Interviewer: What chemical problem does this site on the halobacterial mRNA interferase MazF pose?

Designer: Its strands and loops mix hydrophobic side chains with polar and charged ones and exposed backbone. A binder has to cover the greasy parts while replacing the hydrogen bonds that the polar parts would make with water. Every structure and binding outcome here comes from computational prediction rather than measurement.

Interviewer: The target sequence is: MQVRRGDIVIVDLSPTKGSEQQGTNRPCVVIQNDVGNRNSPTTIIAPFTKQYNPDNTYPFEVEVLASNTSLNQDSVADLSQIRVVDINKGVKTNIGSVPSARMAKIDTAIKTSLGL

The starting minibinder, of 64 residues, is: SDELVLIFADVFLFYLDEDDEDYKTLQRLKDEYEGGNKGAIKKMAKFMIEKQPHWKKFLGEFVN

The two are predicted to dock like this:
């Protein structure tokens, strides 16, 4: 499978230490650049969350509306929870992409999360 | 394969509370599948497409 930055992918996210119980398959946005995506067995993703609160969006959170994507509900991309995943073993399917206007906000949120 | 339907079912259930009627319906069908009723896969795909029509391009092959 090949992935591109901005793709919405379903990823097998096993529970990690310190995490609450979660389903194993979750929607994520690909944030690694496409040179990396073409040339590495891994990519970098941020997960979408189900606990969307429009009154309390943190600077590292970006709203992504279901109406503009293949997500089944309005979601928040959490750029504080980025991780490296194996493309062939971890990425299960590609269901579309985040609109470019939202990706621009994701770019800003990544910088905020990393102190850049 | 049946795995694709199960992958989408996980995403569908992830967004719902356990007391939601759609959660209960899809979880019951998933339990039927795991209990040996392989015909439940078609019912799961059909249910998810009904609720999420834009998933037809991913799941439509399982309902025909």
């Amino acid at each position: 499978m090949q992935v591109r930055r901005g793709d919405i992918v379903i990823v097998d996210l096993s529970p990690t230490k310190g995490s609450e119980q979660q389903g194993t398959n979750r929607p994520c946005v690909v944030i690694q650049n496409d040179v990396g995506n073409r040339n590495s067995p891994t990519t970098i993703i941020a997960p979408f969350t189900k606990q969307y609160n429009p009154d309390n969006t943190y600077p590292f959170e970006v709203e992504v509306l279901a109406s503009n994507t293949s997500l089944n509900q309005d979601s928040v991309a959490d750029l504080s929870q980025i991780r490296v995943v194996d493309i062939n073993k971890g990425v299960k399917t590609n269901i579309g992409s985040v609109p470019s206007a939202r990706m621009a906000k994701i770019d800003t949120a990544i910088k905020t999360s990393l102190g850049l | 394969s049946d795995e694709l339907v199960l992958i989408f079912a996980d995403v569908f259930l992830f967004y719902l509370d356990e007391d939601d009627e759609d959660y209960k319906t899809l979880q019951r069908l998933k339990d039927e599948y795991e209990g040996g009723n392989k015909g439940a896969i078609k019912k799961m795909a059909k249910f998810m497409i009904e609720k999420q029509p834009h998933w037809k391009k991913f799941l439509g092959e399982f309902v025909n």

What happens with I7L, F14E and W55N together?

Designer: Predicted binding is greatly reduced. At the start, the binder's first helix sets Ile7 against target Ile10, Asn25 and Lys92, and Phe14 against target Arg26 and Thr49. Trp55, in its fourth helix, hydrogen-bonds to the backbone of target Ser70. The mutant cannot be placed reliably on the target. Losing aromatic surface may be the cause, but no edit is isolated. The starting sequence remains the working design.

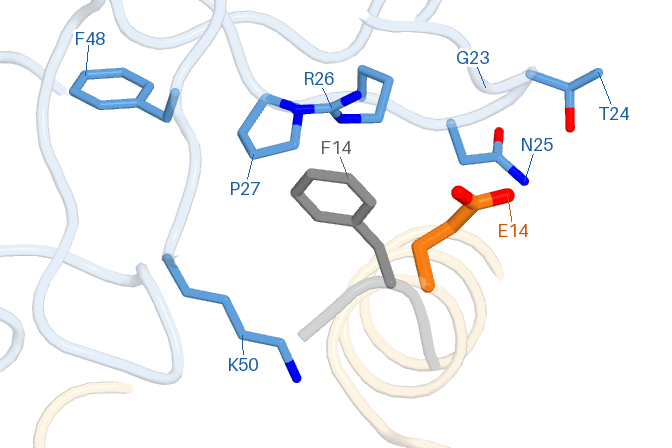
F14E is shown near target Asn25, Arg26, Pro27 and Lys50, with the old side chain gray, the new one orange and target residues blue. Dashes in these pictures mark polar contacts in a single prediction; a bond that most other predictions lack is treated as absent in the text.

Interviewer: What about Q52V, in the loop before the fourth helix?

Designer: It is predicted to be advantageous. Gln52 touches target Asn72 and hydrogen-bonds to its backbone. Valine keeps only the packing, and binder His54 also loses its bond to the backbone of target Ser70. Those losses don't explain a gain, though a compact nonpolar side chain may be easier to bury here. Val52 is carried forward.

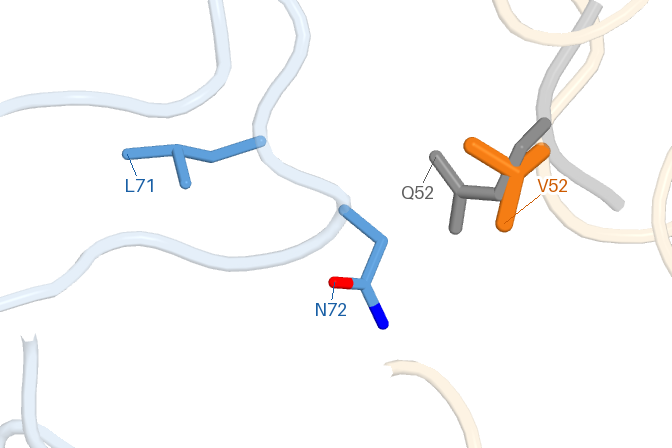
Q52V is shown beside target Leu71 and Asn72.

Interviewer: And F14Y with H54K?

Designer: The pair is predicted to strengthen binding. Tyr14 keeps the ring's packing and adds a hydrogen bond to target Arg26. Where His54 bonds to the backbone of target Leu71, Lys54 reaches that of Ala66 and Thr69 as well, still resting against Ser70. A flexible chain ending in an ammonium group plausibly suits this cluster of carbonyls, although the mutant doesn't separate the edits. Both join the working design.

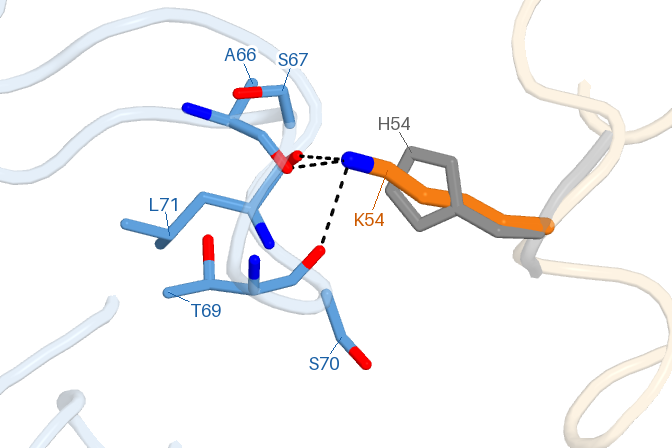
H54K is shown with target Ala66, Thr69, Ser70 and Leu71.

Interviewer: How does Y15L, in the first helix, fare?

Designer: Predicted binding is essentially unchanged. Leucine gives up tyrosine's hydrogen bonds to target Gln73 and Ser75 and its contact with Lys50, but still meets Pro27, Asn72 and Gln73 and adds Leu71. Hydrogen bonds elsewhere come and go, perhaps balancing out. The working design keeps Tyr15.

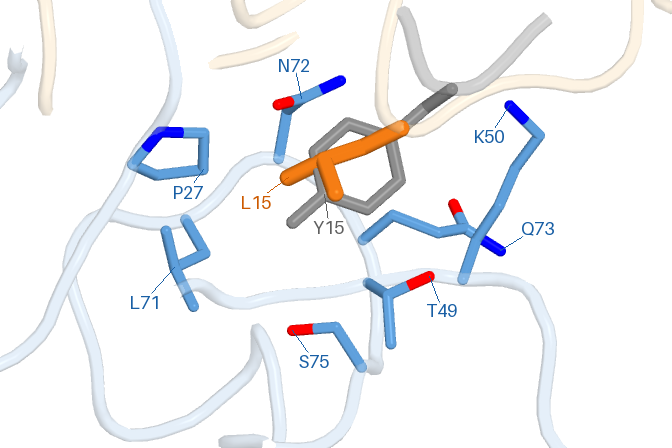
Y15L is shown among target Pro27, Lys50, Leu71, Asn72, Gln73 and Ser75.

Interviewer: What do Y14F, K54A and W55Y do?

Designer: They bring a predicted loss. Phe14 cannot make the hydroxyl's bond to target Arg26, and Ala54 drops lysine's backbone bonds. Tyr55 hydrogen-bonds to target Asn72, whereas tryptophan holds the Ser70 backbone. A looser grip on that target loop is a reasonable inference, and none of the edits is kept.

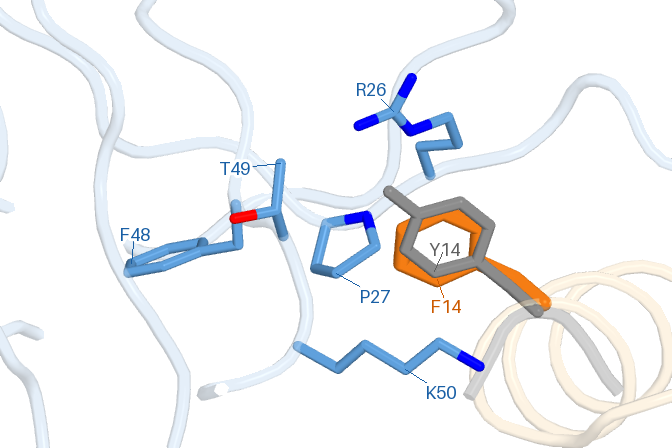
Y14F is shown near target Arg26, Pro27 and Thr49.

Interviewer: What about E3D, L4I and I7A, early in the first helix?

Designer: Predicted binding is improved. Asp3 loses a glancing contact with target Lys92, and Ile4 only grazes Lys92, whereas Leu4 rests on target Thr93. Ala7 retains isoleucine's target partners, Ile10, Asn25 and Lys92. The contacts offer no clear explanation, though a smaller side chain might let the helix settle more comfortably. All three edits enter the working design.

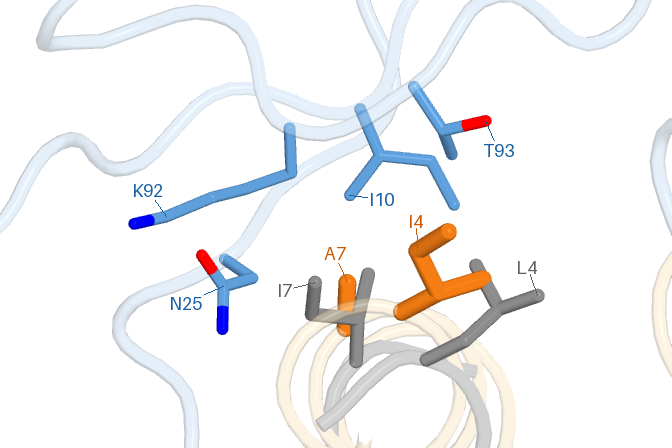
I7A and L4I are shown with target Ile10, Asn25, Lys92 and Thr93.

Interviewer: And A7V, D17I and W55L?

Designer: This mutant is predicted to be severely damaging to binding and is set aside. It has no dependable bound arrangement from which to read new contacts. Valine adds bulk where Ala7 meets the target, leucine lacks the indole NH that bonds to target Ser70, and isoleucine replaces a loop aspartate that brushes target Lys50. Any of these could contribute.

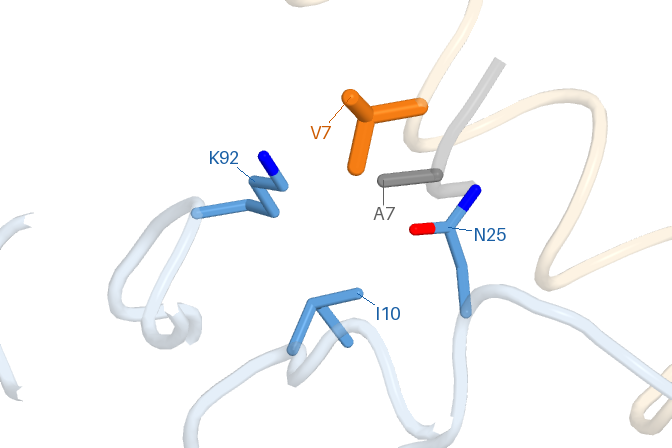
A7V is shown near target Ile10, Asn25 and Lys92.

Interviewer: What does Y14F do alone?

Designer: It is predicted to be tolerated. The hydrogen bond to target Arg26 goes, but the ring still lies against Arg26 and Thr49, and the residue's backbone now bonds to target Lys50. The hydroxyl seems dispensable, which hints that Lys54 matters more in the earlier gain from F14Y and H54K. Tyr14 stays.

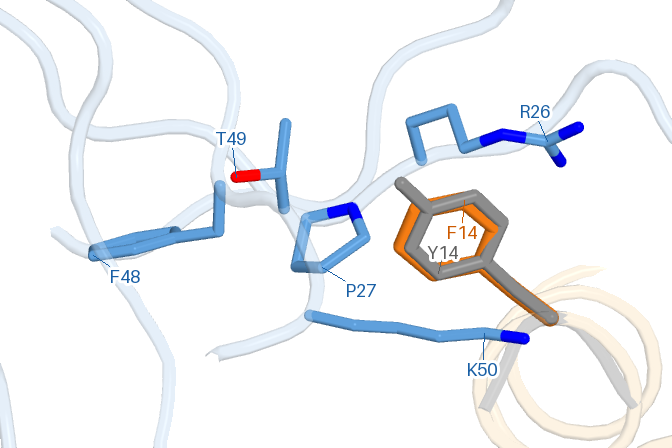
Y14F is shown with target Arg26, Thr49 and Lys50.

Interviewer: And Y14F combined with Y15I and K54R?

Designer: That gives a large predicted loss. Phe14 keeps its packing, and Arg54 preserves lysine's backbone bonds. Ile15, however, touches only target Gln73, giving up Lys50, Asn72 and the hydrogen bond to Ser75. Since leucine is tolerated there in an earlier background, isoleucine's branching near the backbone may fit poorly, but arginine cannot be cleared. The working design stands.

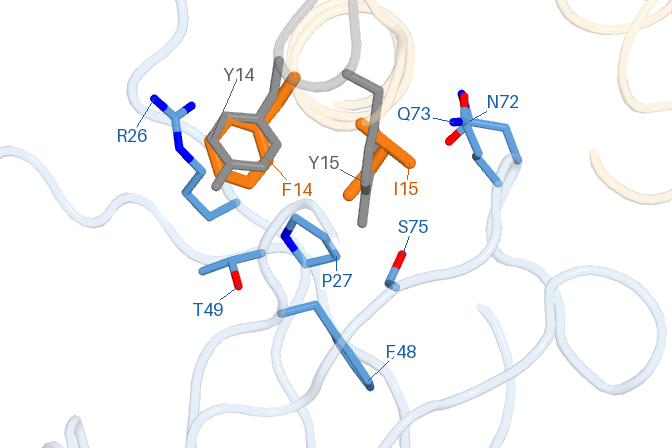
Y15I and Y14F are shown with target Arg26, Thr49, Asn72, Gln73 and Ser75.

Interviewer: How about L6M and D10T, both in the first helix?

Designer: They are predicted to weaken binding sharply, and neither is kept. Binder position 6 only skims target Asn25 with either residue. Asp10 hydrogen-bonds to both the side chain and backbone of Asn25 and touches target Gly23, while threonine merely rests against Asn25. The missing carboxylate is the likelier cause, though it isn't tested alone.

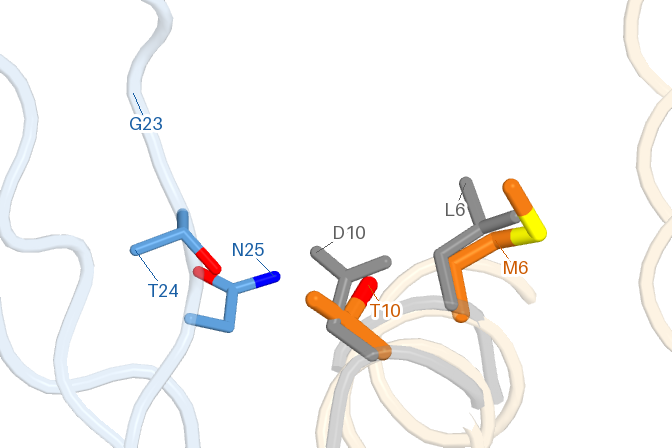
D10T and L6M are shown beside target Gly23, Thr24 and Asn25.

Interviewer: What comes of L16M in a loop, with Y23I and K30R in the second helix?

Designer: Predicted binding is reduced. Met16 trades a faint contact with target Lys50 for one with Gln73, binder position 23 has no stable contact either way, and Arg30, like lysine, just brushes the loop around target Gly23. Binder Ala7, Tyr14 and Tyr15 each lose some packing, so the effect may be indirect. The edits are dropped.

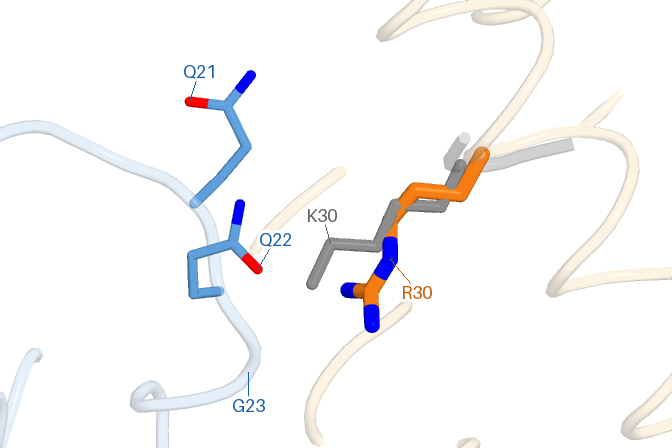
K30R is shown near target Gln21, Gln22 and Gly23.

Interviewer: And Y14F with E34L and K46R?

Designer: The combination is predicted to be neutral. Phe14 behaves as it does alone. Leu34, in the second helix, gains only a marginal contact with target Gln21, and position 46, in the third, has no lasting contact before or after. Nothing is carried forward.

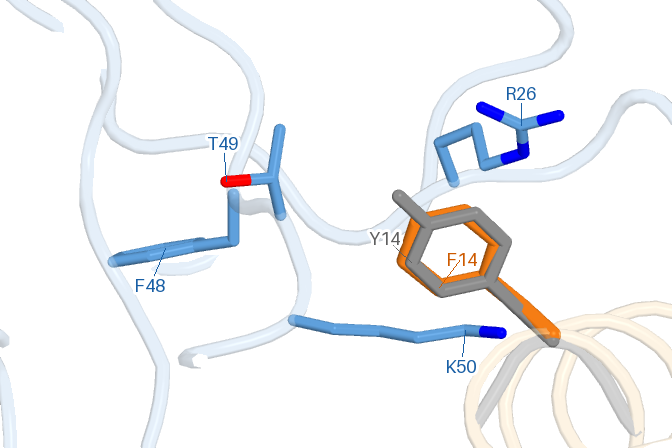
Y14F is shown among target Arg26, Phe48, Thr49 and Lys50.

Interviewer: What about K54S and K57E in the fourth helix?

Designer: The pair is predicted to be damaging. Ser54 loses lysine's bonds to the backbone of target Ala66, Thr69 and Leu71, and Glu57 loses a slight contact with target Ser70. Serine is probably too short to reach, and the charge reversal at 57 may also count. Both lysines stay.

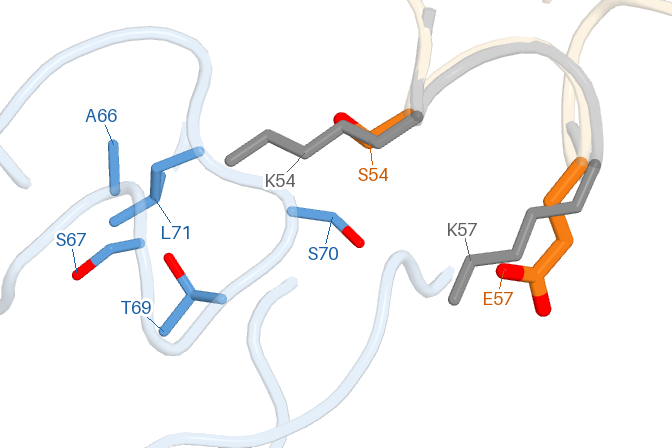
K54S and K57E are shown with target Ala66, Thr69, Ser70 and Leu71.

Interviewer: How does L29M fare?

Designer: Predicted binding is about the same. Neither side chain at this second-helix position makes sustained contact with the target, and the working design keeps leucine.

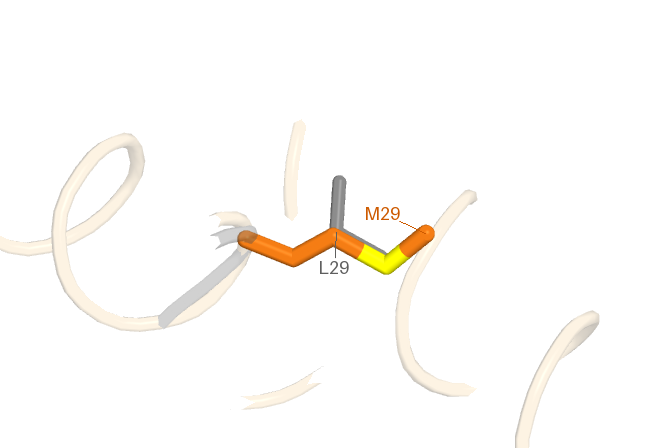
L29M is shown with no target residue close enough to draw.

Interviewer: And Y14F with L16D?

Designer: There is a predicted loss. Phe14 again keeps its packing, and because that edit alone is tolerated, suspicion falls on Asp16. Like leucine it grazes target Lys50, now Gln73 too, while binder Tyr15 leaves target Asn72 and gains packing with Pro27 and Ser75. These shifts don't clearly explain the result. Neither edit is adopted.

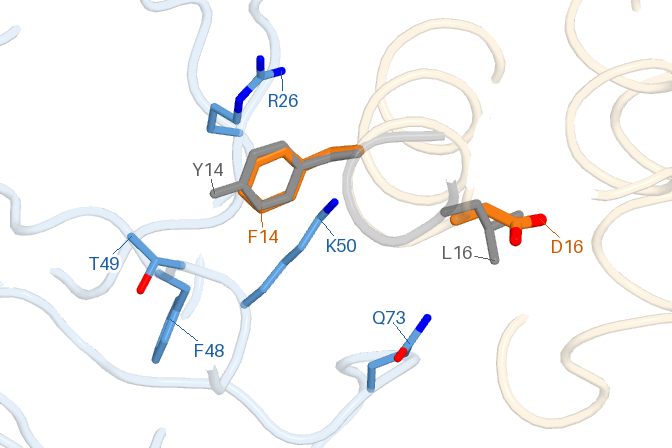
Y14F and L16D are shown with target Arg26, Thr49, Lys50 and Gln73.

Interviewer: What does E34L do alone?

Designer: It is predicted to be tolerated, with no gain. Neither glutamate nor leucine holds a steady contact with the target here, and Glu34 remains.

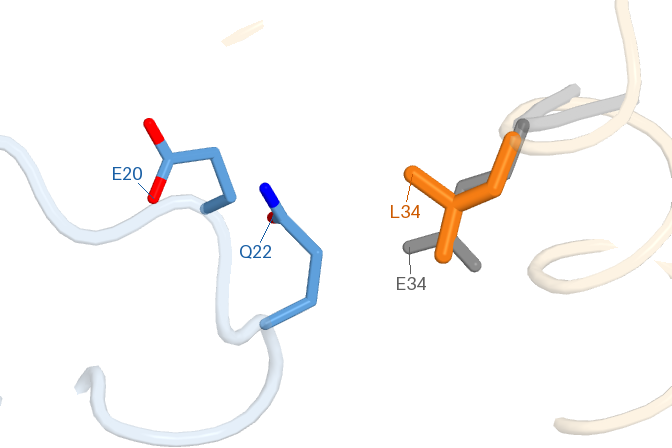
E34L is shown near target Glu20 and Gln22.

Interviewer: Which design comes out best overall?

Designer: The working design carrying E3D, L4I, I7A, F14Y, Q52V and H54K. Its interface is confidently modelled, and its predicted binding is greatly improved over the start. Its sequence is: SDDIVLAFADVFLYYLDEDDEDYKTLQRLKDEYEGGNKGAIKKMAKFMIEKVPKWKKFLGEFVN

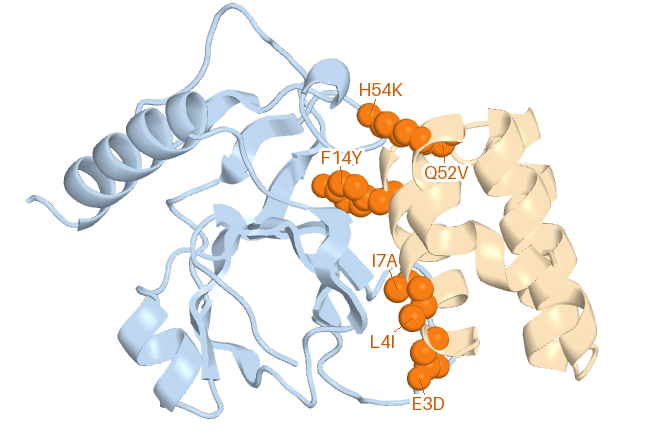
The whole final complex is shown with the target pale blue, the binder pale orange and side chains that differ from the start as orange spheres.

Interviewer: So what does this target want from a binder?

Designer: The predictions favor a first helix that covers target Ile10 with nonpolar side chains, here a small Ala7 alongside Phe8 and Val11, though the latter two are never varied. They favor aspartate at binder position 10 to hydrogen-bond with target Asn25, and either tyrosine or phenylalanine at 14 against target Arg26 and Thr49. Binder position 15 accepts tyrosine or leucine.

Along the target loop from Thr69 to Asn72, they favor the binder's Val52 for packing, and Lys54 and Trp55 as hydrogen-bond donors to the backbone, with Phe58 lying against target Ser70 and Ile95.

Mutants that shorten Lys54, replace Trp55 or Asp10, or put isoleucine at 15 or aspartate at 16 all show predicted losses, so those edits look best avoided, although each comes bundled with others. The edits at binder positions 29, 34 and 46, largely away from the interface, offer no predicted benefit.